The target is thioredoxin from Tumebacillus: MKQATEQNFATLIEHGVVLADFHASWCPPCSNQLEVLTQIEQETADFLTLIRVDIDHCGQLVHKYGLLSVPTLLLFQEGRVVERIVGVQSKKVLLELITPYLL

The starting design is an 89-residue minibinder: GVLTIEEQIRLIRRLFERYARLIRRARSREEVERILRRFRRDLRERGIRRVFIIYFGGRLVLLVRLDGRLIVLQVVNGEVVLEVRRARQ

Structure prediction before any mutation:
Amino acid sequence: MKQATEQNFATLIEHGVVLADFHASWCPPCSNQLEVLTQIEQETADFLTLIRVDIDHCGQLVHKYGLLSVPTLLLFQEGRVVERIVGVQSKKVLLELITPYLL
Amino acid sequence: GVLTIEEQIRLIRRLFERYARLIRRARSREEVERILRRFRRDLRERGIRRVFIIYFGGRLVLLVRLDGRLIVLQVVNGEVVLEVRRARQ
């Protein structure tokens, strides 16, 4: 799963369907979310791009997208935020939310 | 032998229709998951590897990337719908 930087983030989200995981090393629930996202990546790699954003190194992105907590997922479609998902979510819930945007 | 892209799409559609019927008759979540695992295996054994399959809200959805195309199969109002799109470059 690719780590985004402030410099490459706009390029990474520009096209297609991209799920961005905003996380921090001090956030124990973020590791639970990462386990789920790893499974999703294995099943969806050809249709969905997953990226990680460390908020401690990407403060401009935290400000730009108004992030209030971690873990938070942002789902992008063609560069636009289409879903904001706060807190740890199950694989089933995430796939059900994301699948309509893959169609 | 080696199937053309059109022959592969027809095969994928036939498999999708078969598995959609099996899922419709499934009586448990566990049975659905076994059917989906078999569907993935059948596709893989036929060389169709870049796939995503999900069943939710009474809908079976299959995405396939094949030969520069995105193939979308789903059940809509009890009917199979097939779309073929050129993959974005």

The site combines the target's helical residues Glu43, Thr44, Leu95, Glu96, Thr99, Pro100 and Leu102 with its loop residues His15, Asp46, Phe47 and Leu103. The binder covers it with hydrophobic side chains from its strands, while arginines make the polar contacts. All structures and binding outcomes here are computed predictions, not experimental measurements.

Each mutant is made from, and compared with, the reference: the best design so far, initially the starting one. Substitutions are always in the binder.

Problem. In V2N/V51T/F56Y/L66I, the main contact residue is Phe56, which lies on the first strand against target Glu96 and Thr99. Val51 grazes target Glu43 and Phe47, while Val2 and Leu66 make no lasting contact. What affinity change do we expect?

Solution. A large predicted decrease. The mutant has no reliable bound pose, so its contacts cannot tell us which substitution is responsible.

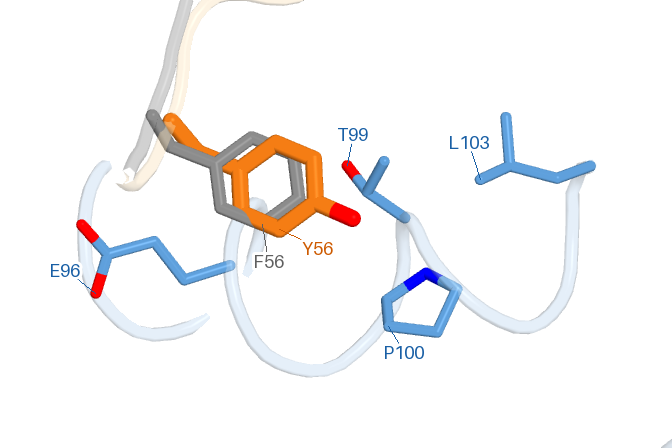
F56Y is shown near target Glu96, Thr99, Pro100 and Leu103, with the old side chain gray, the new one orange and target residues blue. Only one of the repeated predictions is pictured each time, with dashes for its possible hydrogen bonds; the text follows the consensus of the predictions, so the two can differ.

Problem. F56L/R59A/R85E/R88M replaces Phe56 and three arginines. Arg59 brushes target Leu103, Arg85 hydrogen-bonds to that leucine's backbone, and Arg88 packs against and hydrogen-bonds to target His15. Should we consider this a downgrade?

Solution. Yes, a severe predicted downgrade, with no dependable pose. Glutamate cannot donate the hydrogen bond that Arg85 supplies, which may be part of the reason.

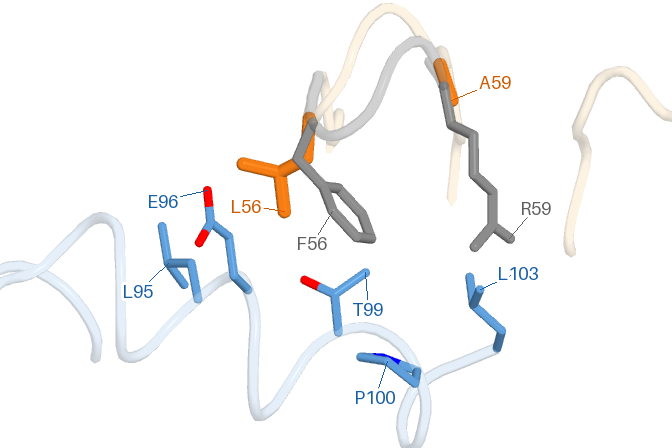
F56L and R59A appear with target Leu95, Glu96, Thr99 and Leu103.

Problem. Leu63, on the second strand, rests on target Phe47 and Leu102, and Val72, on the third, just reaches target Leu103. Would L63K/V72H make binding worse or better?

Solution. Worse, by prediction. Lys63 packs against target Phe47 and Leu103 and hydrogen-bonds to the backbone of target Leu102 and Leu103, while His72 makes no stable contact. Binder Phe52 and Ile54 both lose target Leu95, so the new bonds apparently do not repay the lost packing.

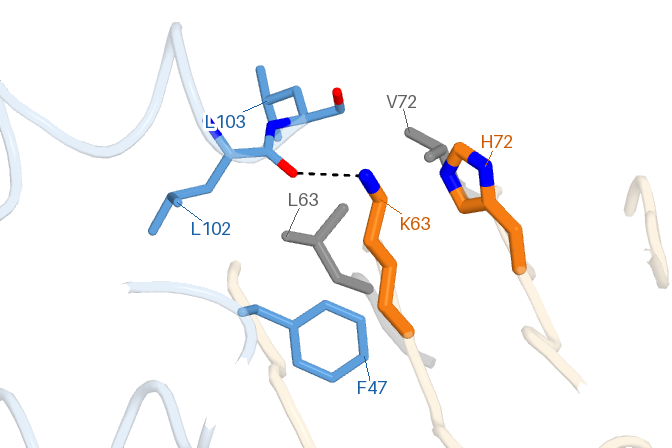
L63K and V72H are drawn beside target Phe47, Leu102 and Leu103.

Problem. A20L/V72I enlarges Ala20, off the interface in the first helix, and Val72, at the fringe of target Leu103. What is the expected change in affinity?

Solution. A predicted increase, and this mutant becomes the reference. Ile72 now packs against target Leu103, and binder Val61 gains target Thr99. Isoleucine's extra carbon plausibly closes a hydrophobic gap, although Leu20, still out of contact, could help through the fold.

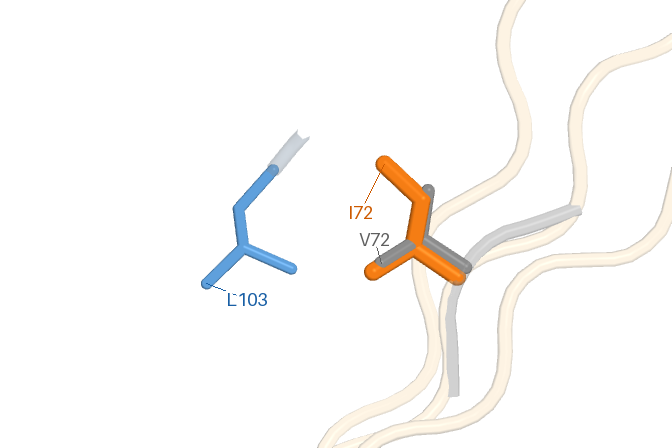
V72I is shown next to target Leu103.

Problem. F52V/V64A shrinks two strand residues. Phe52 spans target Thr44, Phe47, Leu95 and Leu102, whereas Val64 only skims target Phe47. Is this a step down from the reference?

Solution. Yes, a long step down in predicted binding. The pose shifts: Val52 meets target Thr44, Ala45 and Phe47 but neither leucine, and binder Arg65 loses target Asp46. Valine seems too short to bridge the patch as the ring does, though V64A may contribute.

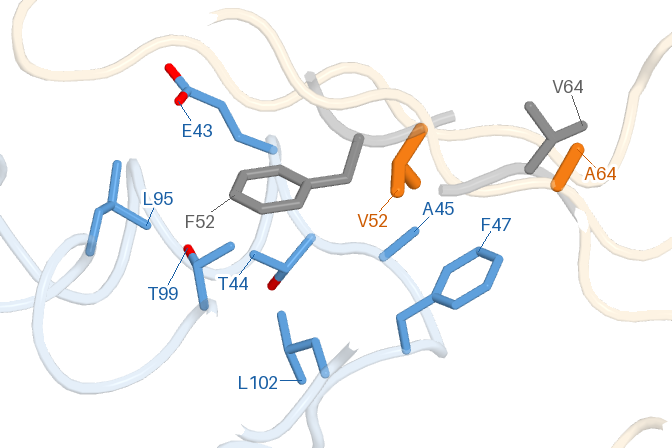
F52V and V64A appear with target Thr44, Ala45, Phe47, Leu95 and Leu102.

Problem. V2N/R29E/F56Y/R59K revisits the noncontacting Val2 and the Phe56 ring over target Glu96 and Thr99. Arg29, in the second helix, lightly touches target Lys92, as Arg59 does target Leu103. Would binding suffer or improve?

Solution. It is predicted to improve, and all four substitutions enter the reference. Tyr56 keeps both partners, and the other three have no steady ones. Removing a positive charge near target Lys92 may help, as may a more polar ring beside target Glu96. Evidently V2N and F56Y, both present in the first mutant, can be tolerated.

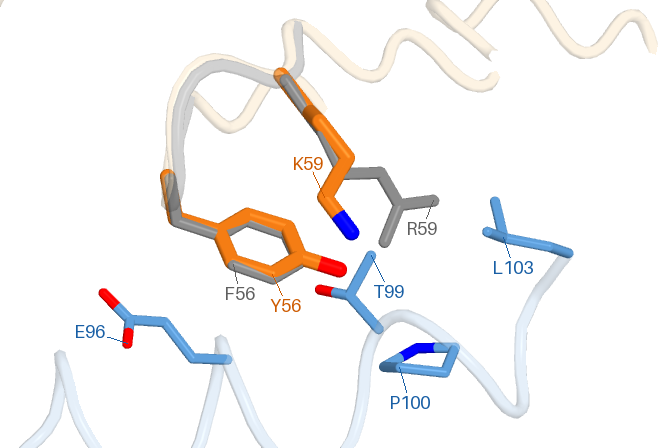
F56Y and R59K are drawn with target Glu96, Thr99, Pro100 and Leu103.

Problem. Consider R50H/V61T/R65M/R85M. Loop residue Arg50 forms a salt bridge with target Asp46, while Arg65 bonds to that aspartate's backbone and leans on target Phe47. Val61 contacts target Thr99, and Arg85 bonds to target Leu103. What should happen to affinity?

Solution. Computed affinity falls sharply, and no convincing pose emerges. Removing three polar anchors at once is a likely cause.

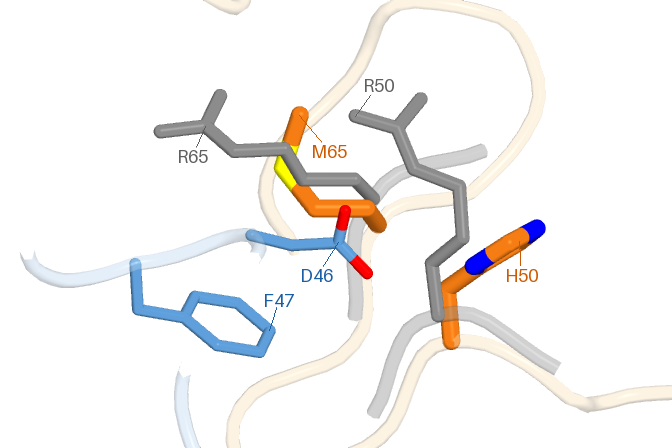
R65M and R50H are shown by target Asp46 and Phe47.

Problem. L22E/R46N/V51T/D67R alters the binder's helical Leu22 and Arg46 and its loop residue Asp67, none in steady contact, plus Val51 at the edge of target Glu43 and Phe47. Does this count as a downgrade?

Solution. Yes, the prediction is a downgrade. Thr51 keeps the same faint contacts, but binder Val61 loses target Thr99. The substituted residues' own contacts do not explain this, so the effect may be indirect.

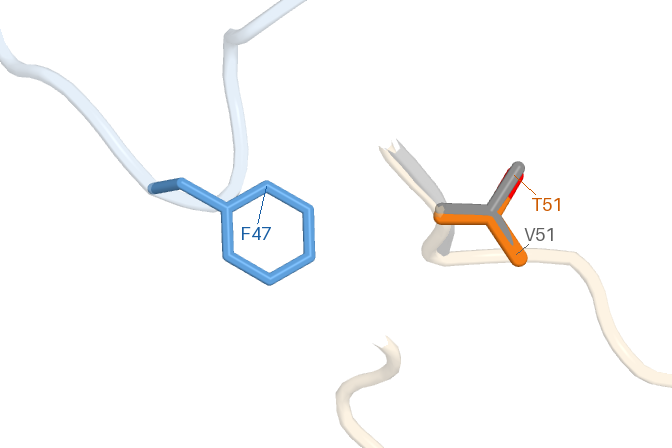
V51T appears beside target Phe47.

Problem. R50Q/Y56W/Q74S/R85I changes the salt bridge partner of target Asp46, the ring over target Glu96 and Thr99, and two neighbors of target Leu103: the grazing Gln74 and the hydrogen-bonding Arg85. Would the mutant bind worse or better?

Solution. Far worse in the model, which cannot place it with confidence. Glutamine lacks the charge for a salt bridge, isoleucine's side chain cannot hydrogen-bond, and tryptophan may be too bulky. Any of these could matter.

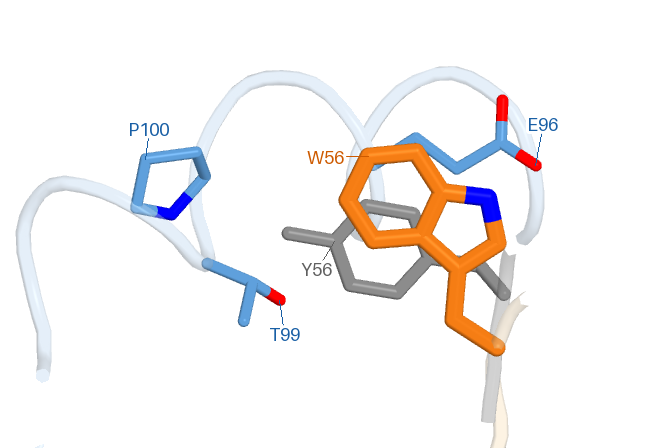
Y56W is drawn with target Glu96, Thr99 and Pro100.

Problem. L36I/Q74H exchanges Leu36, a second-helix residue with no regular target partner, and Gln74, which skims target Leu103 from the third strand. How is affinity expected to change?

Solution. It is predicted to rise, and both substitutions join the reference. Ile36 remains out of contact and His74 still only skims target Leu103, so the contacts leave this gain unexplained.

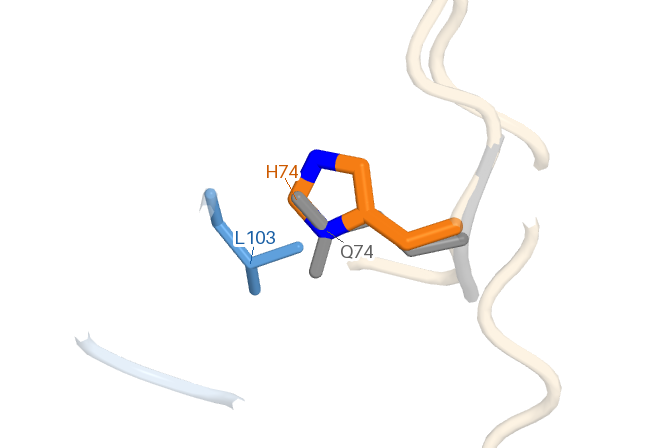
Q74H is shown near target Leu103.

Problem. I5L/V51T changes Ile5, off the interface in the first helix, and Val51, in marginal contact with target Glu43 and Phe47. Should we call it a downgrade?

Solution. No, it is essentially a lateral move in predicted binding, and the reference stays. Leu5 makes no lasting contact, and Thr51 grazes the same pair, probably because threonine closely matches valine's shape.

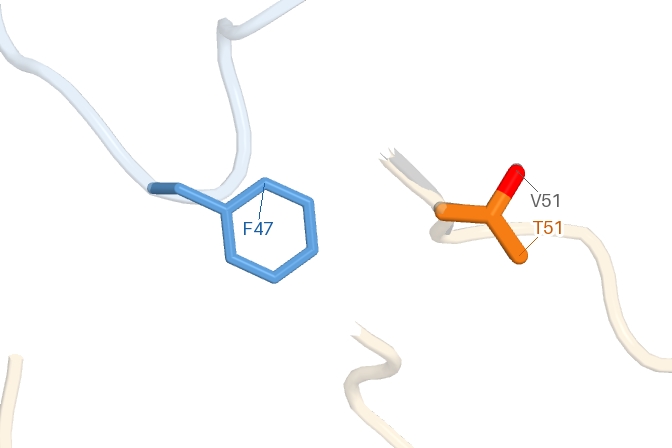
V51T is drawn alongside target Phe47.

Problem. R46N/V51T pairs the same change at Val51 with one at binder Arg46, which has no persistent target contact. Would this weaken or strengthen binding?

Solution. It greatly weakens predicted binding, leaving no trustworthy pose. Since V51T is tolerated alongside I5L, suspicion falls on R46N, perhaps acting through the binder's fold. Yet L22E/R46N/V51T/D67R contains both and loses less against its own reference, so context seems to matter.

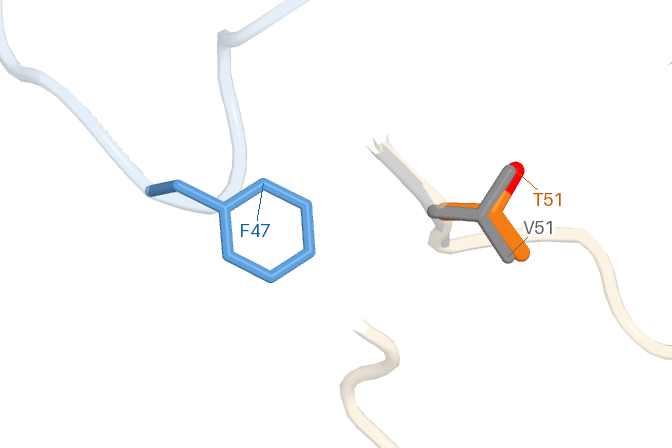
V51T appears with target Phe47.

Problem. F52L/L63E/L70Y/R88W replaces three strand residues gathered around target Phe47, two of which, Phe52 and Leu63, also cover target Leu102. Arg88 rests against target His15. What affinity change is likely?

Solution. A steep computed decrease, without a settled pose. Placing Glu63's charge against a hydrophobic patch is probably costly, though the other substitutions may share the blame.

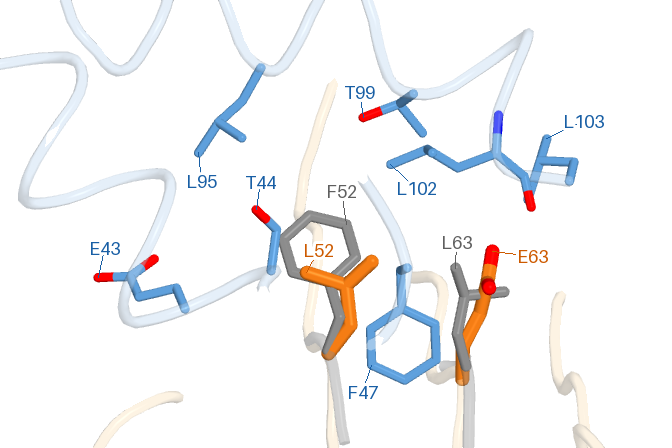
F52L and L63E are shown among target Thr44, Phe47, Leu95 and Leu102.

Problem. V51F/Y56E/I72M/R85P affects the peripheral Val51, Tyr56 over target Glu96 and Thr99, and Ile72 and Arg85, which both hold target Leu103. Is it a downgrade from the reference?

Solution. Yes, a large one by prediction. Phe51 makes only glancing contacts, Glu56 keeps target Glu96 but loses Thr99, and Met72 and Pro85 let go of target Leu103. Binder Phe52 and Ile54 also lose target Leu95. Repulsion between the glutamates and a proline in the fourth strand are both plausible causes.

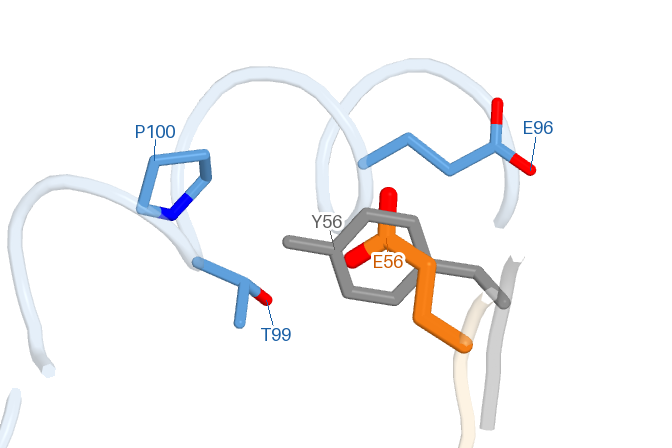
Y56E is drawn near target Glu96, Thr99 and Pro100.

Problem. Ile54 packs against target Leu95, Ile72 against target Leu103 and Arg88 against target His15, while Val64 brushes target Phe47. Would I54A/V64F/I72A/R88F make binding worse or better?

Solution. Much worse, as modelled. Ala54 merely grazes target Thr99, Phe64 stays marginal, and Ala72 and Phe88 have no steady partners. Binder Arg50 loses its salt bridge. New ones join binder Glu29 to target Lys92 and binder Arg65 to target Asp46, but they apparently cannot replace the lost packing.

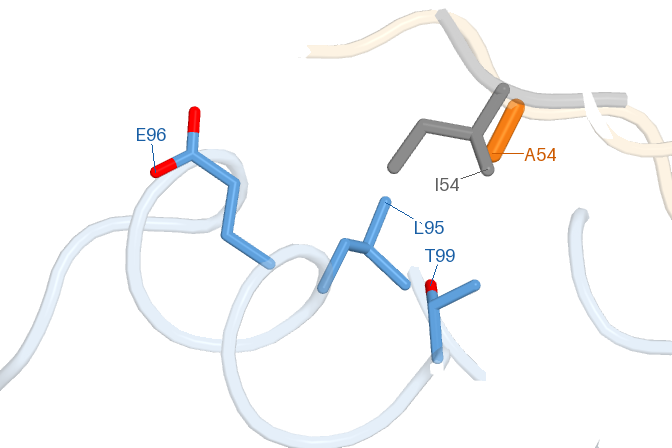
I54A appears with target Leu95, Glu96 and Thr99.

Problem. Y56F/V61I/L70M/R85Y alters Tyr56 and Val61, which share target Thr99, Leu70 on target Phe47, and Arg85 at the backbone of target Leu103. What do we expect of affinity?

Solution. A large predicted drop, with no reliable placement. The first three substitutions are conservative, and earlier references dock with Phe56, so R85Y is the leading suspect, though it is not isolated.

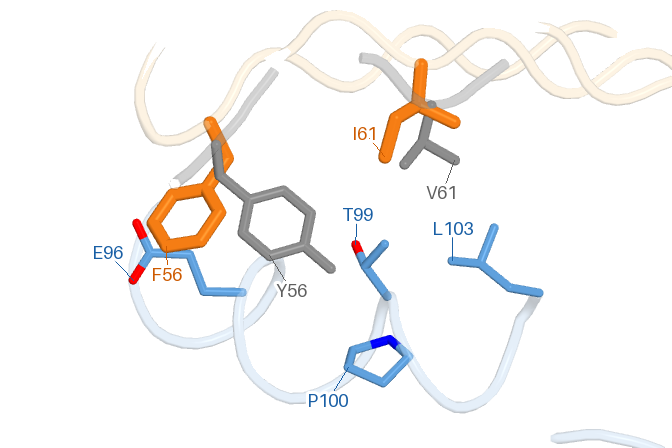
Y56F and V61I are shown with target Glu96, Thr99, Pro100 and Leu103.

Problem. R50L/F52L/Y56P/V61L changes Arg50 at target Asp46, Phe52 across the hydrophobic patch, and Tyr56 and Val61 at target Thr99. Should this be judged a step down?

Solution. Yes, a major one in the computation, and the pose is uncertain. Proline may distort the first strand, while the leucines at 50 and 52 remove a charge and a broad ring.

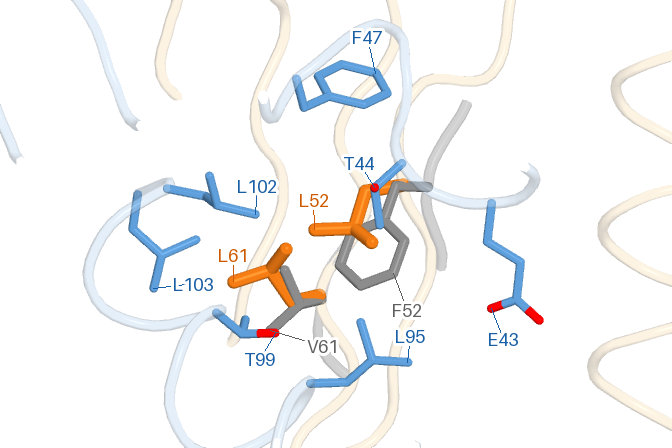
F52L and V61L, overlaid on the earlier design's pose, appear with target Phe47, Leu95, Thr99 and Leu102.

Problem. Ile54 meets target Leu95, Leu63 target Phe47 and Leu102, Arg65 target Asp46 and Phe47, and Arg88 target His15. Would I54Y/L63W/R65L/R88M hurt or help binding?

Solution. It is predicted to hurt badly, and no firm pose results. The large rings may crowd the interface, and leucine cannot reproduce Arg65's hydrogen bond.

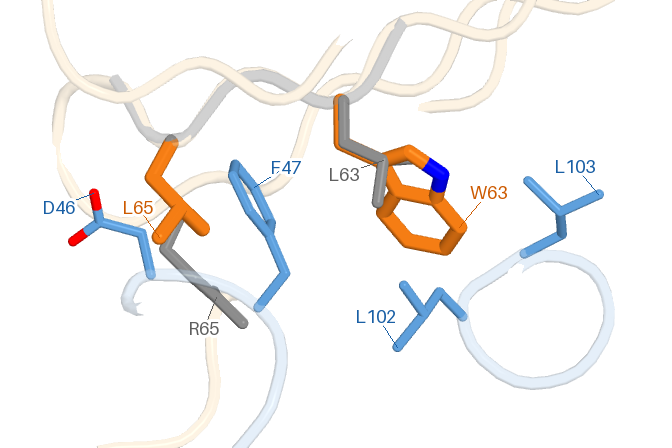
L63W and R65L, overlaid on the earlier design's pose, appear with target Asp46, Phe47, Leu102 and Leu103.

Problem. I23V/V76I trims Ile23 in the first helix and extends Val76 in the third strand, neither in sustained contact with the target. What is the expected affinity change?

Solution. None to speak of in the prediction, so the reference stands. Neither new residue engages the target, and the fold presumably absorbs such small changes.

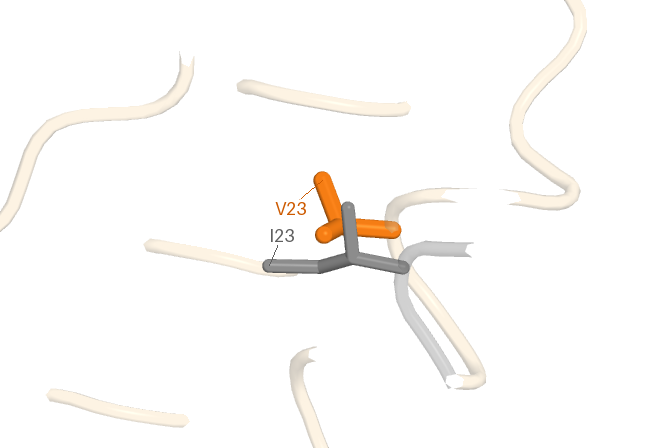
I23V is shown with no target residue near enough to draw.

The best design carries V2N/A20L/R29E/L36I/F56Y/R59K/V72I/Q74H. It is predicted to bind far better than the starting design, and its interface is modelled with confidence.

Its sequence is: GNLTIEEQIRLIRRLFERYLRLIRRARSEEEVERIIRRFRRDLRERGIRRVFIIYYGGKLVLLVRLDGRLIILHVVNGEVVLEVRRARQ

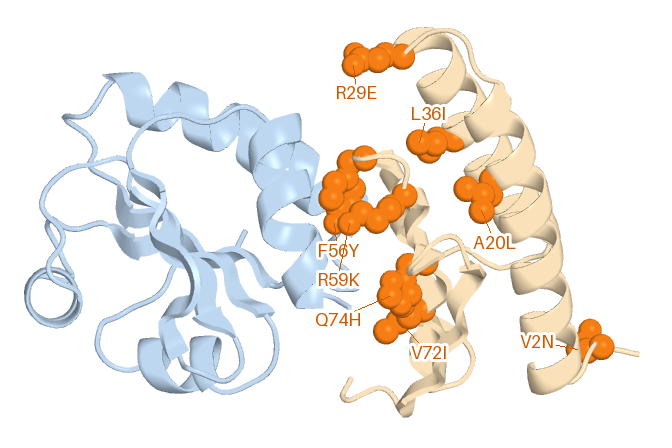
The whole final complex shows the target in pale blue and the binder in pale orange, with side chains that differ from the start as orange spheres.

What, then, does this target want? The predictions favor a sheet with a closely fitted hydrophobic face. Binder Phe52 spans target Thr44, Phe47, Leu95 and Leu102. Around it sit medium aliphatic side chains: binder Ile54 on target Leu95, Val61 on target Thr99, Leu63 and Leu70 on target Phe47, and Ile72 on target Leu103. Binder position 56 suits a six-membered aromatic ring over target Glu96 and Thr99, tyrosine in the best design.

They also favor arginines around that face: binder Arg50 for the charge of target Asp46, Arg65 for its backbone, Arg85 for the backbone of target Leu103, and Arg88 against target His15. Every mutant replacing one of these is predicted to bind far worse, although each carries other substitutions too.

With the same caution, the predictions argue against shrinking the central hydrophobic residues, putting a charge at binder position 63, or introducing proline into the strands. Even a residue outside the interface, such as binder Arg46, may be worth keeping. The computed gains come from mutants that preserve the central packing and polar anchors while adjusting the edges and the supporting helices.